Q: What is the target, and where does the antibody sit on it?

A: It is a DUF7718 domain-containing protein from a Chloroflexota bacterium. The site spans strands near its N-terminus and a helical stretch later in the chain. All structures and binding outcomes here are computed, and none is measured.

Q: The target sequence is: MRHVEFRRLLEDNIALRVEFDSERGRIIHFVAQLECQFDDDETWIAVVRYDTAHGYAHRDTMHPHQREEKTRMTMQDYNEAFTMAVNDIVGRRREYYRRYETWLKK

The starting antibody Fv, numbered sequentially along each chain, is: VH: QVQLQQSGAELMKPGASVKISCKATGYTFKSFTIAWVKQRPGHGLEWIGEIDALFGGANYNEKFKGKATFTADTSSNTAYMQLSSLTSEDSAVYYCARFDLMELAFDYWGQGTTLTVSS VL: DIQMTQTTSSLSASLGDRVTISCRASQDISNLLNWYQQKPDGTVKLLIYYASNLQSGVPSRFSGSGSGTDYSLTISNLEQEDIATYFCQQLKSLPSTFGGGTKLEIK

In silico complex, binder last:
């Protein structure tokens, strides 16, 4: 079993965190998480997380004032789910940032 | 077995546009990202950006925004980069590469496409 | 942007030698560093990812090391086919950037 963990800075205040375990090139478990800093605070806040907790791939949408929303991903192949998760986070990072920022100010 | 085959060399005039293709074989195209890299003679390598083959989402180096445009066609397993408003500074070898998000690396590269822009 | 520096632009060595190629980042890149080989014909191959992981199919005489800002590629028992230019790349932050390359020649 191979374990990988890394964090990429996508913008000064936006980062991608990834963790996965794999065997023979197949993902067993993964986490892909968008983390953001808001205002002048140096705290990194989880905004969106894809993971395989509970035995299937899903996305958690974080909210500052409500419970997180969980959405099941339709694909069953974890390698495909992981790729989609990372691409979604990287591609929509600014949209997710602004959406969470709006929720914070309410 | 993984192979990225790029289109052939191009000779272009300033102000024109060119489209470079990158055809992928030997793997599931929509499961990987394609990156684009520029190499000028006597210079190093520059990352231009990347495109998600599944959704077509592109991420560009700020230096190349407005210069490069990426597309991908999953029916032909081909990624494209268009370069617009060509100048002599665009003369270079251009590579496509498969971006493996698990390795966080460009694990397979195309053979390169030489672009020459001259009057 | 994170700047990657390979201060040695060219290097000459003999067959069988051990050579070390250095790469320095302008800030911590947390081992998110790759090494590539570009042959004289332009062919590019991944050698090392995550600073020290050997890519499948790459000879074991290649190894990577380092941490923080300082990284190295080592080639033991240099062979004729190792004539190439070697590039490092960081993927810690966007935009991804490459070192300027180190051209290896065999005496």
């Amino acid at each position: 079993m191979r374990h990988v963990e890394f964090r990429r800075l996508l913008e000064d205040n936006i980062a991608l965190r990834v963790e996965f375990d794999s065997e023979r090139g197949r993902i067993i478990h993964f986490v892909a998480q968008l983390e953001c800093q808001f205002d002048d605070d140096e705290t990194w806040i989880a905004v969106v997380r894809y993971d395989t907790a509970h035995g299937y791939a899903h996305r958690d949408t974080m909210h500052p004032h409500q419970r997180e929303e969980k959405t099941r991903m339709t694909m069953q192949d974890y390698n495909e789910a992981f790729t989609m998760a990372v691409n979604d986070i990287v591609g929509r990072r600014r949209e997710y940032y602004r959406r969470y920022e709006t929720w914070l100010k309410k | 077995q993984v192979q990225l085959q790029q289109s052939g060399a191009e000779l272009m005039k300033p102000g024109a546009s060119v489209k470079i293709s990158c055809k992928a074989t030997g793997y599931t195209f929509k499961s990987f990202t394609i990156a684009w890299v520029k190499q000028r003679p006597g210079h190093g390598l520059e990352w231009i950006g990347e495109i998600d083959a599944l959704f077509g989402g592109a991420n560009y180096n700020e230096k190349f925004k407005g210069k490069a445009t990426f597309t991908a066609d999953t029916s032909s397993n081909t990624a494209y980069m268009q370069l617009s408003s060509l100048t002599s500074e665009d003369s270079a070898v251009y590579y496509c590469a498969r971006f493996d998000l698990m390795e966080l690396a460009f694990d397979y590269w195309g053979q390169g496409t030489t672009l020459t822009v001259s009057s | 942007d994170i700047q990657m520096t390979q201060t040695t632009s060219s290097l000459s060595a003999s067959l069988g030698d051990r050579v070390t190629i250095s790469c320095r980042a302008s800030q911590d890149i947390s081992n998110l560093l790759n090494w590539y080989q570009q042959k004289p014909d332009g062919t590019v191959k991944l050698l090392i990812y995550y600073a020290s992981n050997l890519q499948s199919g790459v000879p074991s005489r290649f190894s990577g090391s380092g941490s923080g800002t300082d990284y190295s590629l080592t080639i033991s028992n240099l062979e004729q086919e190792d004539i190439a230019t070697y590039f490092c790349q960081q993927l810690k932050s966007l935009p991804s950037t490459f070192g300027g390359g180190t051209k290896l020649e065999i005496k």

What do VL L32D and VL L91Y do as a first step?

A: The variant is expected to be a much weaker binder. VL Leu32 originally rests against target Phe6, and the VL Leu91 backbone hydrogen-bonds to target Arg8. The mutant cannot be placed reliably, so its contacts are unknown. A charge beside Phe6 may be unfavorable, but either mutation could be responsible, and neither is kept.

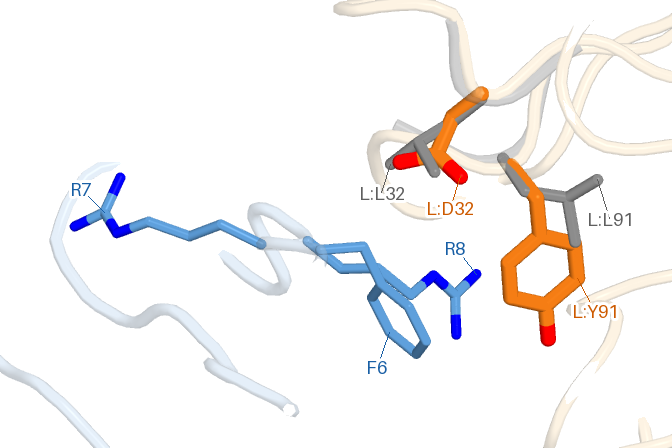
VL L32D and L91Y overlaid on the earlier pose near target Phe6, Arg7 and Arg8, with old side chains gray, new ones orange and target residues blue. Each close-up shows one of several predicted models, with close polar atoms joined by dashes; the text goes by what most predictions agree on, which may be fewer bonds.

Q: What about VH N59Q with VL L91E?

A: Predicted binding is reduced, so the starting design stays. VH Gln59 keeps the hydrogen bond to target Arg93 and reaches Val90. VL Glu91 adds a salt bridge to its backbone bond with target Arg8, and VH Phe55 gains contact with target Asp88. These apparent gains do not explain the result.

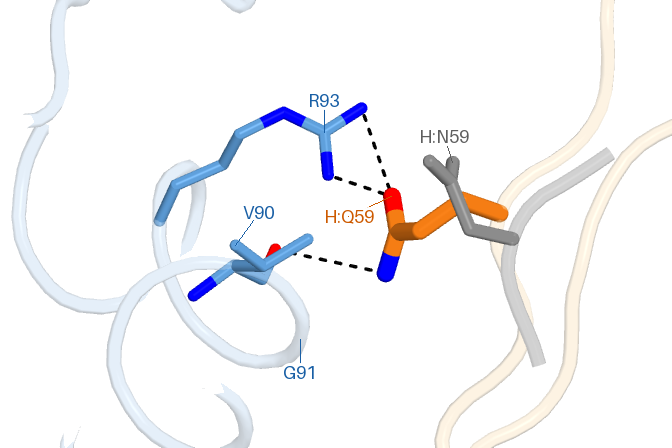
VH N59Q beside target Val90, Gly91 and Arg93.

Q: And VL L91D alone?

A: It is predicted to impair binding severely and is dropped. Leucine's backbone bonds to target Arg8, whereas aspartate yields no dependable model of the complex. An acid near arginine looks attractive, but leucine's nonpolar bulk may be needed to support this CDR-L3 loop.

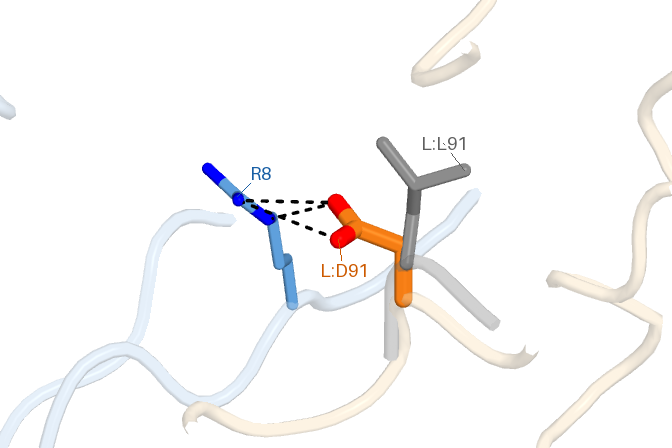
VL L91D beside target Arg8.

Q: How do VH F55V and VL L32S fare?

A: They are expected to reduce affinity sharply, and both are discarded. VH Phe55 lies against target Met84, and VL Leu32 against target Phe6. The variant's placement is uncertain, but shrinking both side chains plausibly removes hydrophobic contact from helix and strand at once.

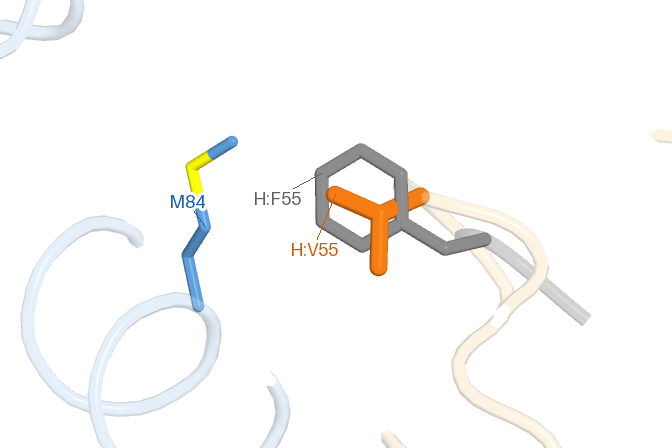
VH F55V beside target Met84.

Q: What happens with VH S31L and VL N53S?

A: Predicted binding is improved, making this the best design so far. In CDR-H1, VH Leu31 retains serine's backbone hydrogen bond to target Thr83 and also leans on Glu80. VL Asn53 only grazes target Arg2, and serine there has no lasting contact. Leucine's added surface is a plausible cause, though this step does not separate the mutations.

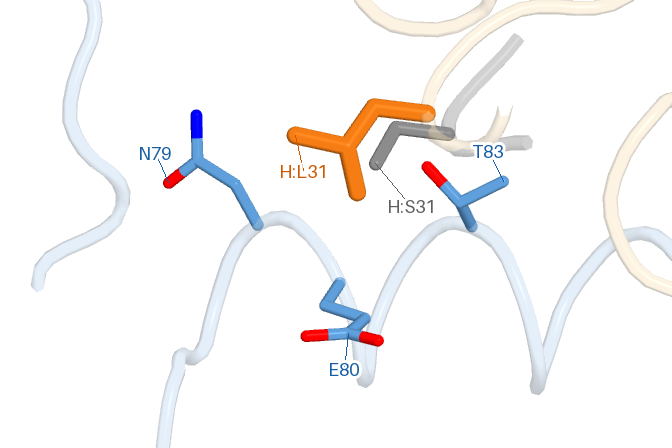
VH S31L beside target Asn79, Glu80 and Thr83.

Q: From there, what do VH L31N and VH F55N do?

A: The pair is predicted to be harmful and is not kept. VH Asn31 merely brushes target Glu80 and Thr83, which leucine engages, and VH Asn55 loses phenylalanine's contact with target Met84. Small polar side chains seem to cover this helix less well.

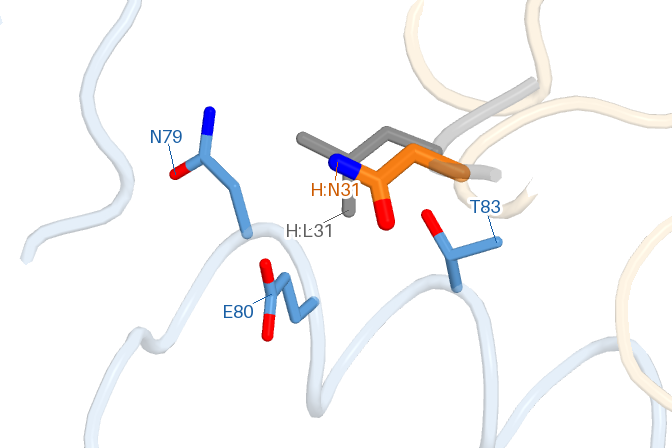
VH L31N beside target Asn79, Glu80 and Thr83.

Q: What about VH L101I?

A: This is expected to be a weaker binder, so leucine stays. In CDR-H3, VH Leu101 contacts target Thr83 and Val86, and isoleucine touches these plus Phe82. The contacts do not account for the loss, though branching nearer the backbone may suit the loop poorly.

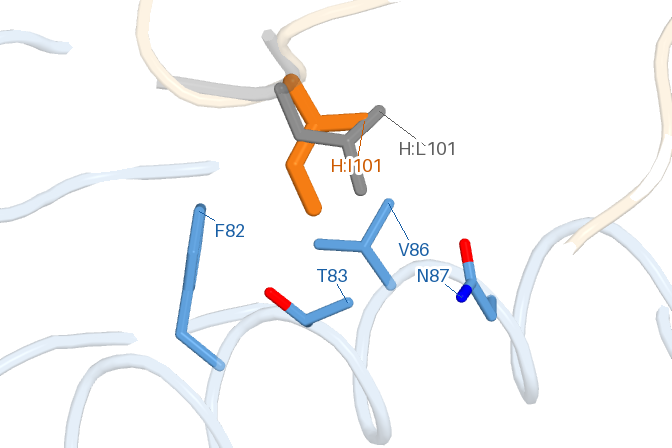
VH L101I among target Phe82, Thr83, Val86 and Asn87.

Q: And VH M102L together with VL L32K?

A: Predicted binding is greatly reduced, and neither is carried forward. VH Met102 nestles among target Phe20, Ile27 and Phe82, while VL Leu32 covers target Phe6. No trustworthy arrangement emerges for the mutant. Branched leucine might fit worse than flexible methionine, or lysine might suit the Phe6 patch badly.

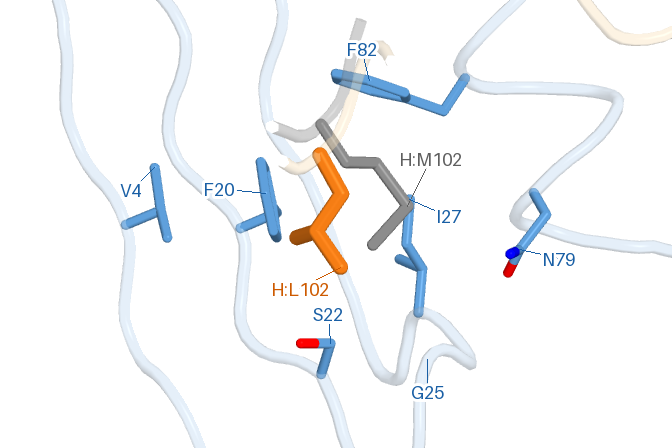
VH M102L overlaid on the earlier pose, with target residues including Phe20, Ile27 and Phe82.

Q: What comes of VH M102I with VL L91G?

A: This step is predicted to be very harmful and is set aside. The complex is too uncertain to show what becomes of the hydrophobic contacts of VH Met102 or the bond from VL Leu91 to target Arg8. Isoleucine could fit badly, glycine could loosen its loop, or both.

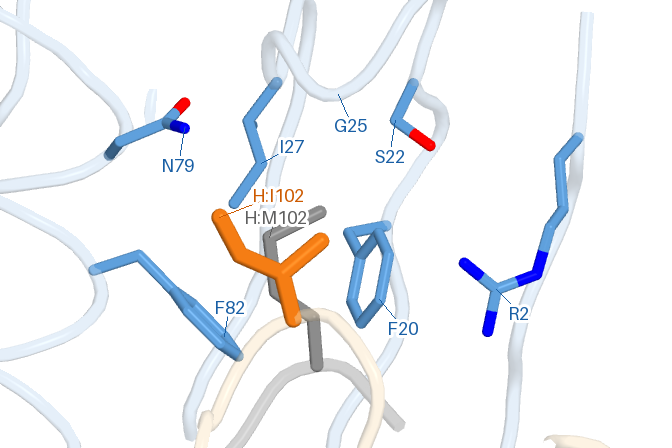
VH M102I with target residues including Phe20, Ile27 and Phe82.

Q: What does VL S93R do?

A: It is expected to enhance affinity and joins the best design so far. VL Ser93 sits against target Leu9. Arginine preserves that contact and forms a salt bridge with Asp12, in a target loop. Its long, positive side chain probably helps by reaching an acid that serine cannot.

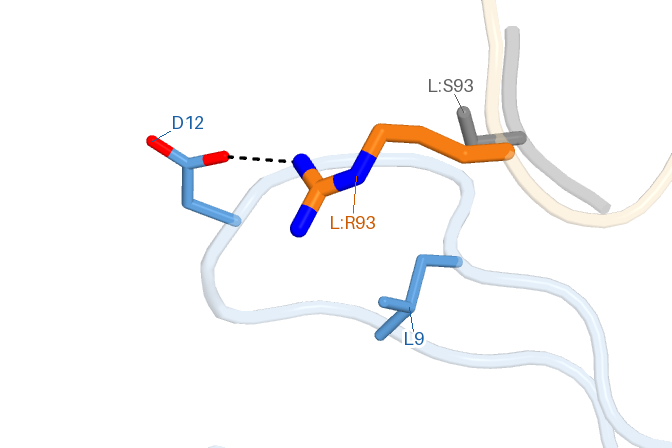
VL S93R beside target Leu9 and Asp12.

Q: How about VH L31P and VL L32F?

A: They are predicted to impair binding greatly, so both leucines remain. VH Pro31 contacts target Asn79 and Thr83 instead of Glu80, and VL Phe32 touches target Arg7 as well as Phe6. VH Asp52 gains a hydrogen bond to target Asn87, but VH Leu54, Asn59 and Leu104 lose their respective contacts with target Met84, Arg93 and Arg8. Such scattered changes suggest a shifted interface, which either mutation might cause.

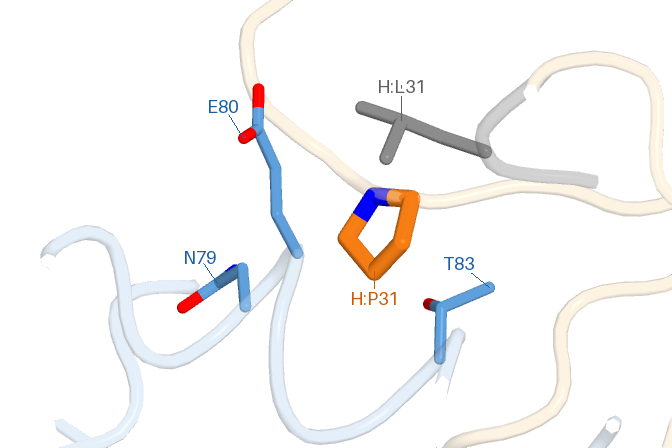
VH L31P beside target Asn79, Glu80 and Thr83.

Q: What follows from VL L32Q and VL Y49W?

A: The variant is expected to be a weaker binder and is not retained. VL Gln32 stays against target Phe6 and hydrogen-bonds to the Arg7 backbone. In the framework, VL Trp49 rests on target Arg2, which tyrosine only skims.

Nearby, VL Tyr50 exchanges its contacts with target Val4 and Phe6 for a hydrogen bond to the Glu5 backbone, and VH Phe99 replaces VH Leu104 against target Arg8. The new polar bonds may not repay the lost hydrophobic contact.

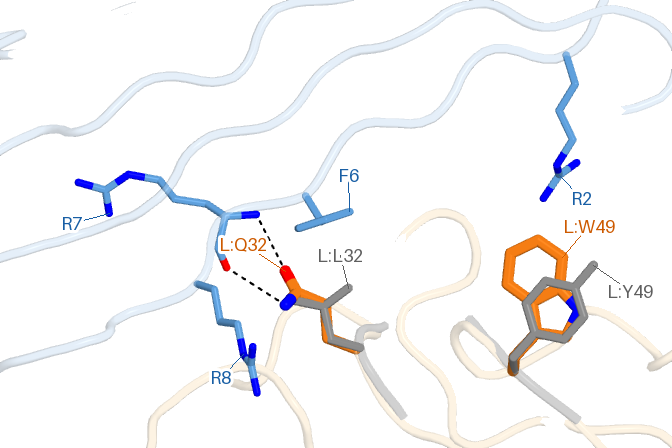
VL L32Q and Y49W near target Arg2, Phe6, Arg7 and Arg8.

Q: And VH K30R with VH D52Y?

A: Together they are predicted to improve binding, and both enter the best design so far. VH Lys30 hardly reaches target Thr83, whereas arginine lies along Glu80 and forms a salt bridge with it. In CDR-H2, VH Asp52 contacts target Asn87, while tyrosine spreads across Thr83, Met84 and Asn87. VH Asn59 also gains target Val90, as VH Leu54 leaves target Met84. Charge pairing and broader coverage of the helix may both contribute.

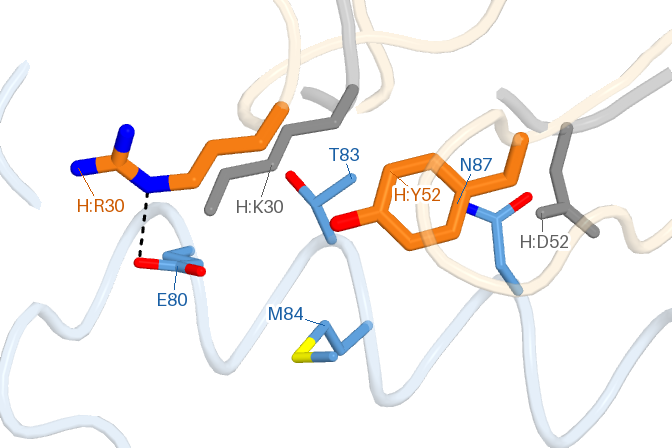
VH K30R and D52Y beside target Glu80, Thr83, Met84 and Asn87.

Q: What is the effect of VH L101A with VL L91G?

A: They are expected to reduce affinity and are left out. VH Ala101 keeps target Val86 but loses Thr83, while VL Gly91 retains the backbone bond to target Arg8. VH Arg30 loses its hold on target Glu80, and the VH Leu31 backbone bond moves from target Thr83 to Asn87. New contacts from VH Phe32 to target Thr83 and VL Tyr49 to target Arg2 apparently fail to compensate. The smaller side chains may let the antibody settle differently.

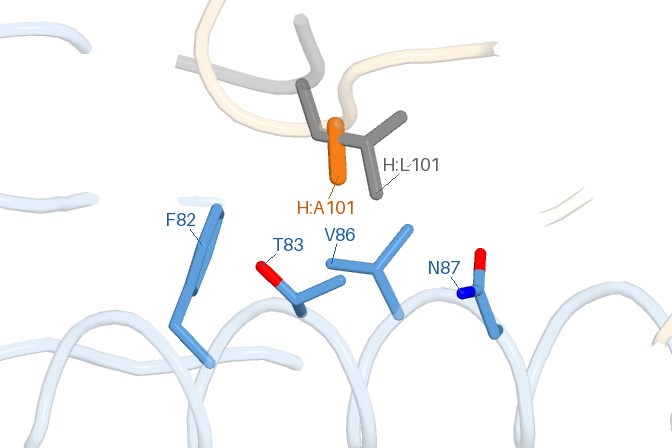
VH L101A among target Phe82, Thr83, Val86 and Asn87.

Q: What about VL L91I?

A: Predicted binding is reduced, so leucine is retained. Both residues make the same backbone hydrogen bond to target Arg8, leaving the difference unexplained by contacts. Side-chain shape may matter within the antibody itself.

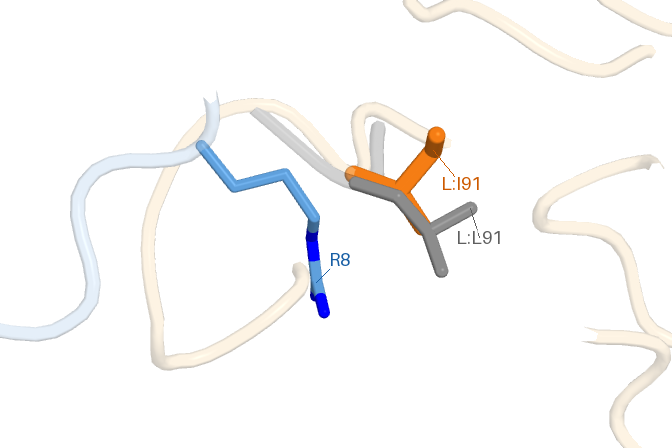
VL L91I beside target Arg8.

Q: Which design comes out best overall?

A: The one carrying VH K30R, S31L and D52Y with VL N53S and S93R. It is expected to be a much stronger binder than the start, and its interface is modelled with confidence.

Its sequence is: VH: QVQLQQSGAELMKPGASVKISCKATGYTFRLFTIAWVKQRPGHGLEWIGEIYALFGGANYNEKFKGKATFTADTSSNTAYMQLSSLTSEDSAVYYCARFDLMELAFDYWGQGTTLTVSS VL: DIQMTQTTSSLSASLGDRVTISCRASQDISNLLNWYQQKPDGTVKLLIYYASSLQSGVPSRFSGSGSGTDYSLTISNLEQEDIATYFCQQLKRLPSTFGGGTKLEIK

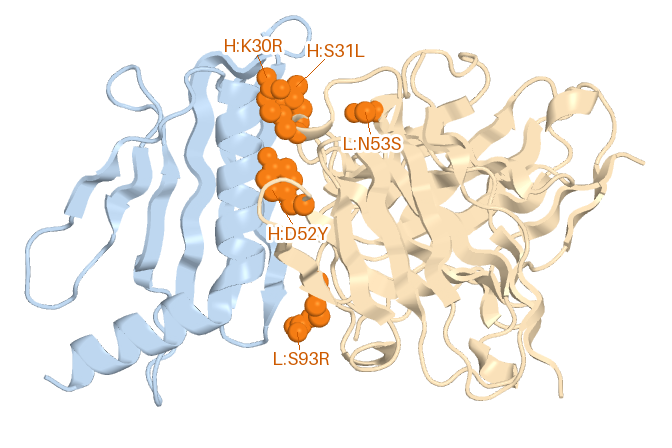
The final complex, with the target pale blue, the antibody pale orange and side chains that differ from the start as orange spheres.

Q: So what does this target want from a binder?

A: The predictions favor hydrophobic coverage supported by well-placed charges. Along the target helix, that means large nonpolar or aromatic side chains at VH Leu31, Tyr52, Phe55 and Leu101, with VH Thr33 and Asn59 hydrogen-bonding to target Asn87 and Arg93. VH Met102 fits among target Phe20, Ile27 and Phe82.

On the strand side, VL Leu32, VL Tyr50 and VH Leu104 cover target Phe6, while the backbones of VL Lys92 and Leu94 pair with that of target Leu9. VL Arg93 meets target Asp12 and VH Arg30 meets target Glu80, though only the former is predicted to be helpful on its own.

The predictions argue against replacing VL Leu91 or VH Leu101, even with isoleucine. They also disfavor changing VL Leu32, VH Phe55 or VH Met102, or putting asparagine or proline at VH position 31, although that evidence comes only from paired mutations. An extra hydrogen bond or salt bridge does not by itself ensure better predicted binding.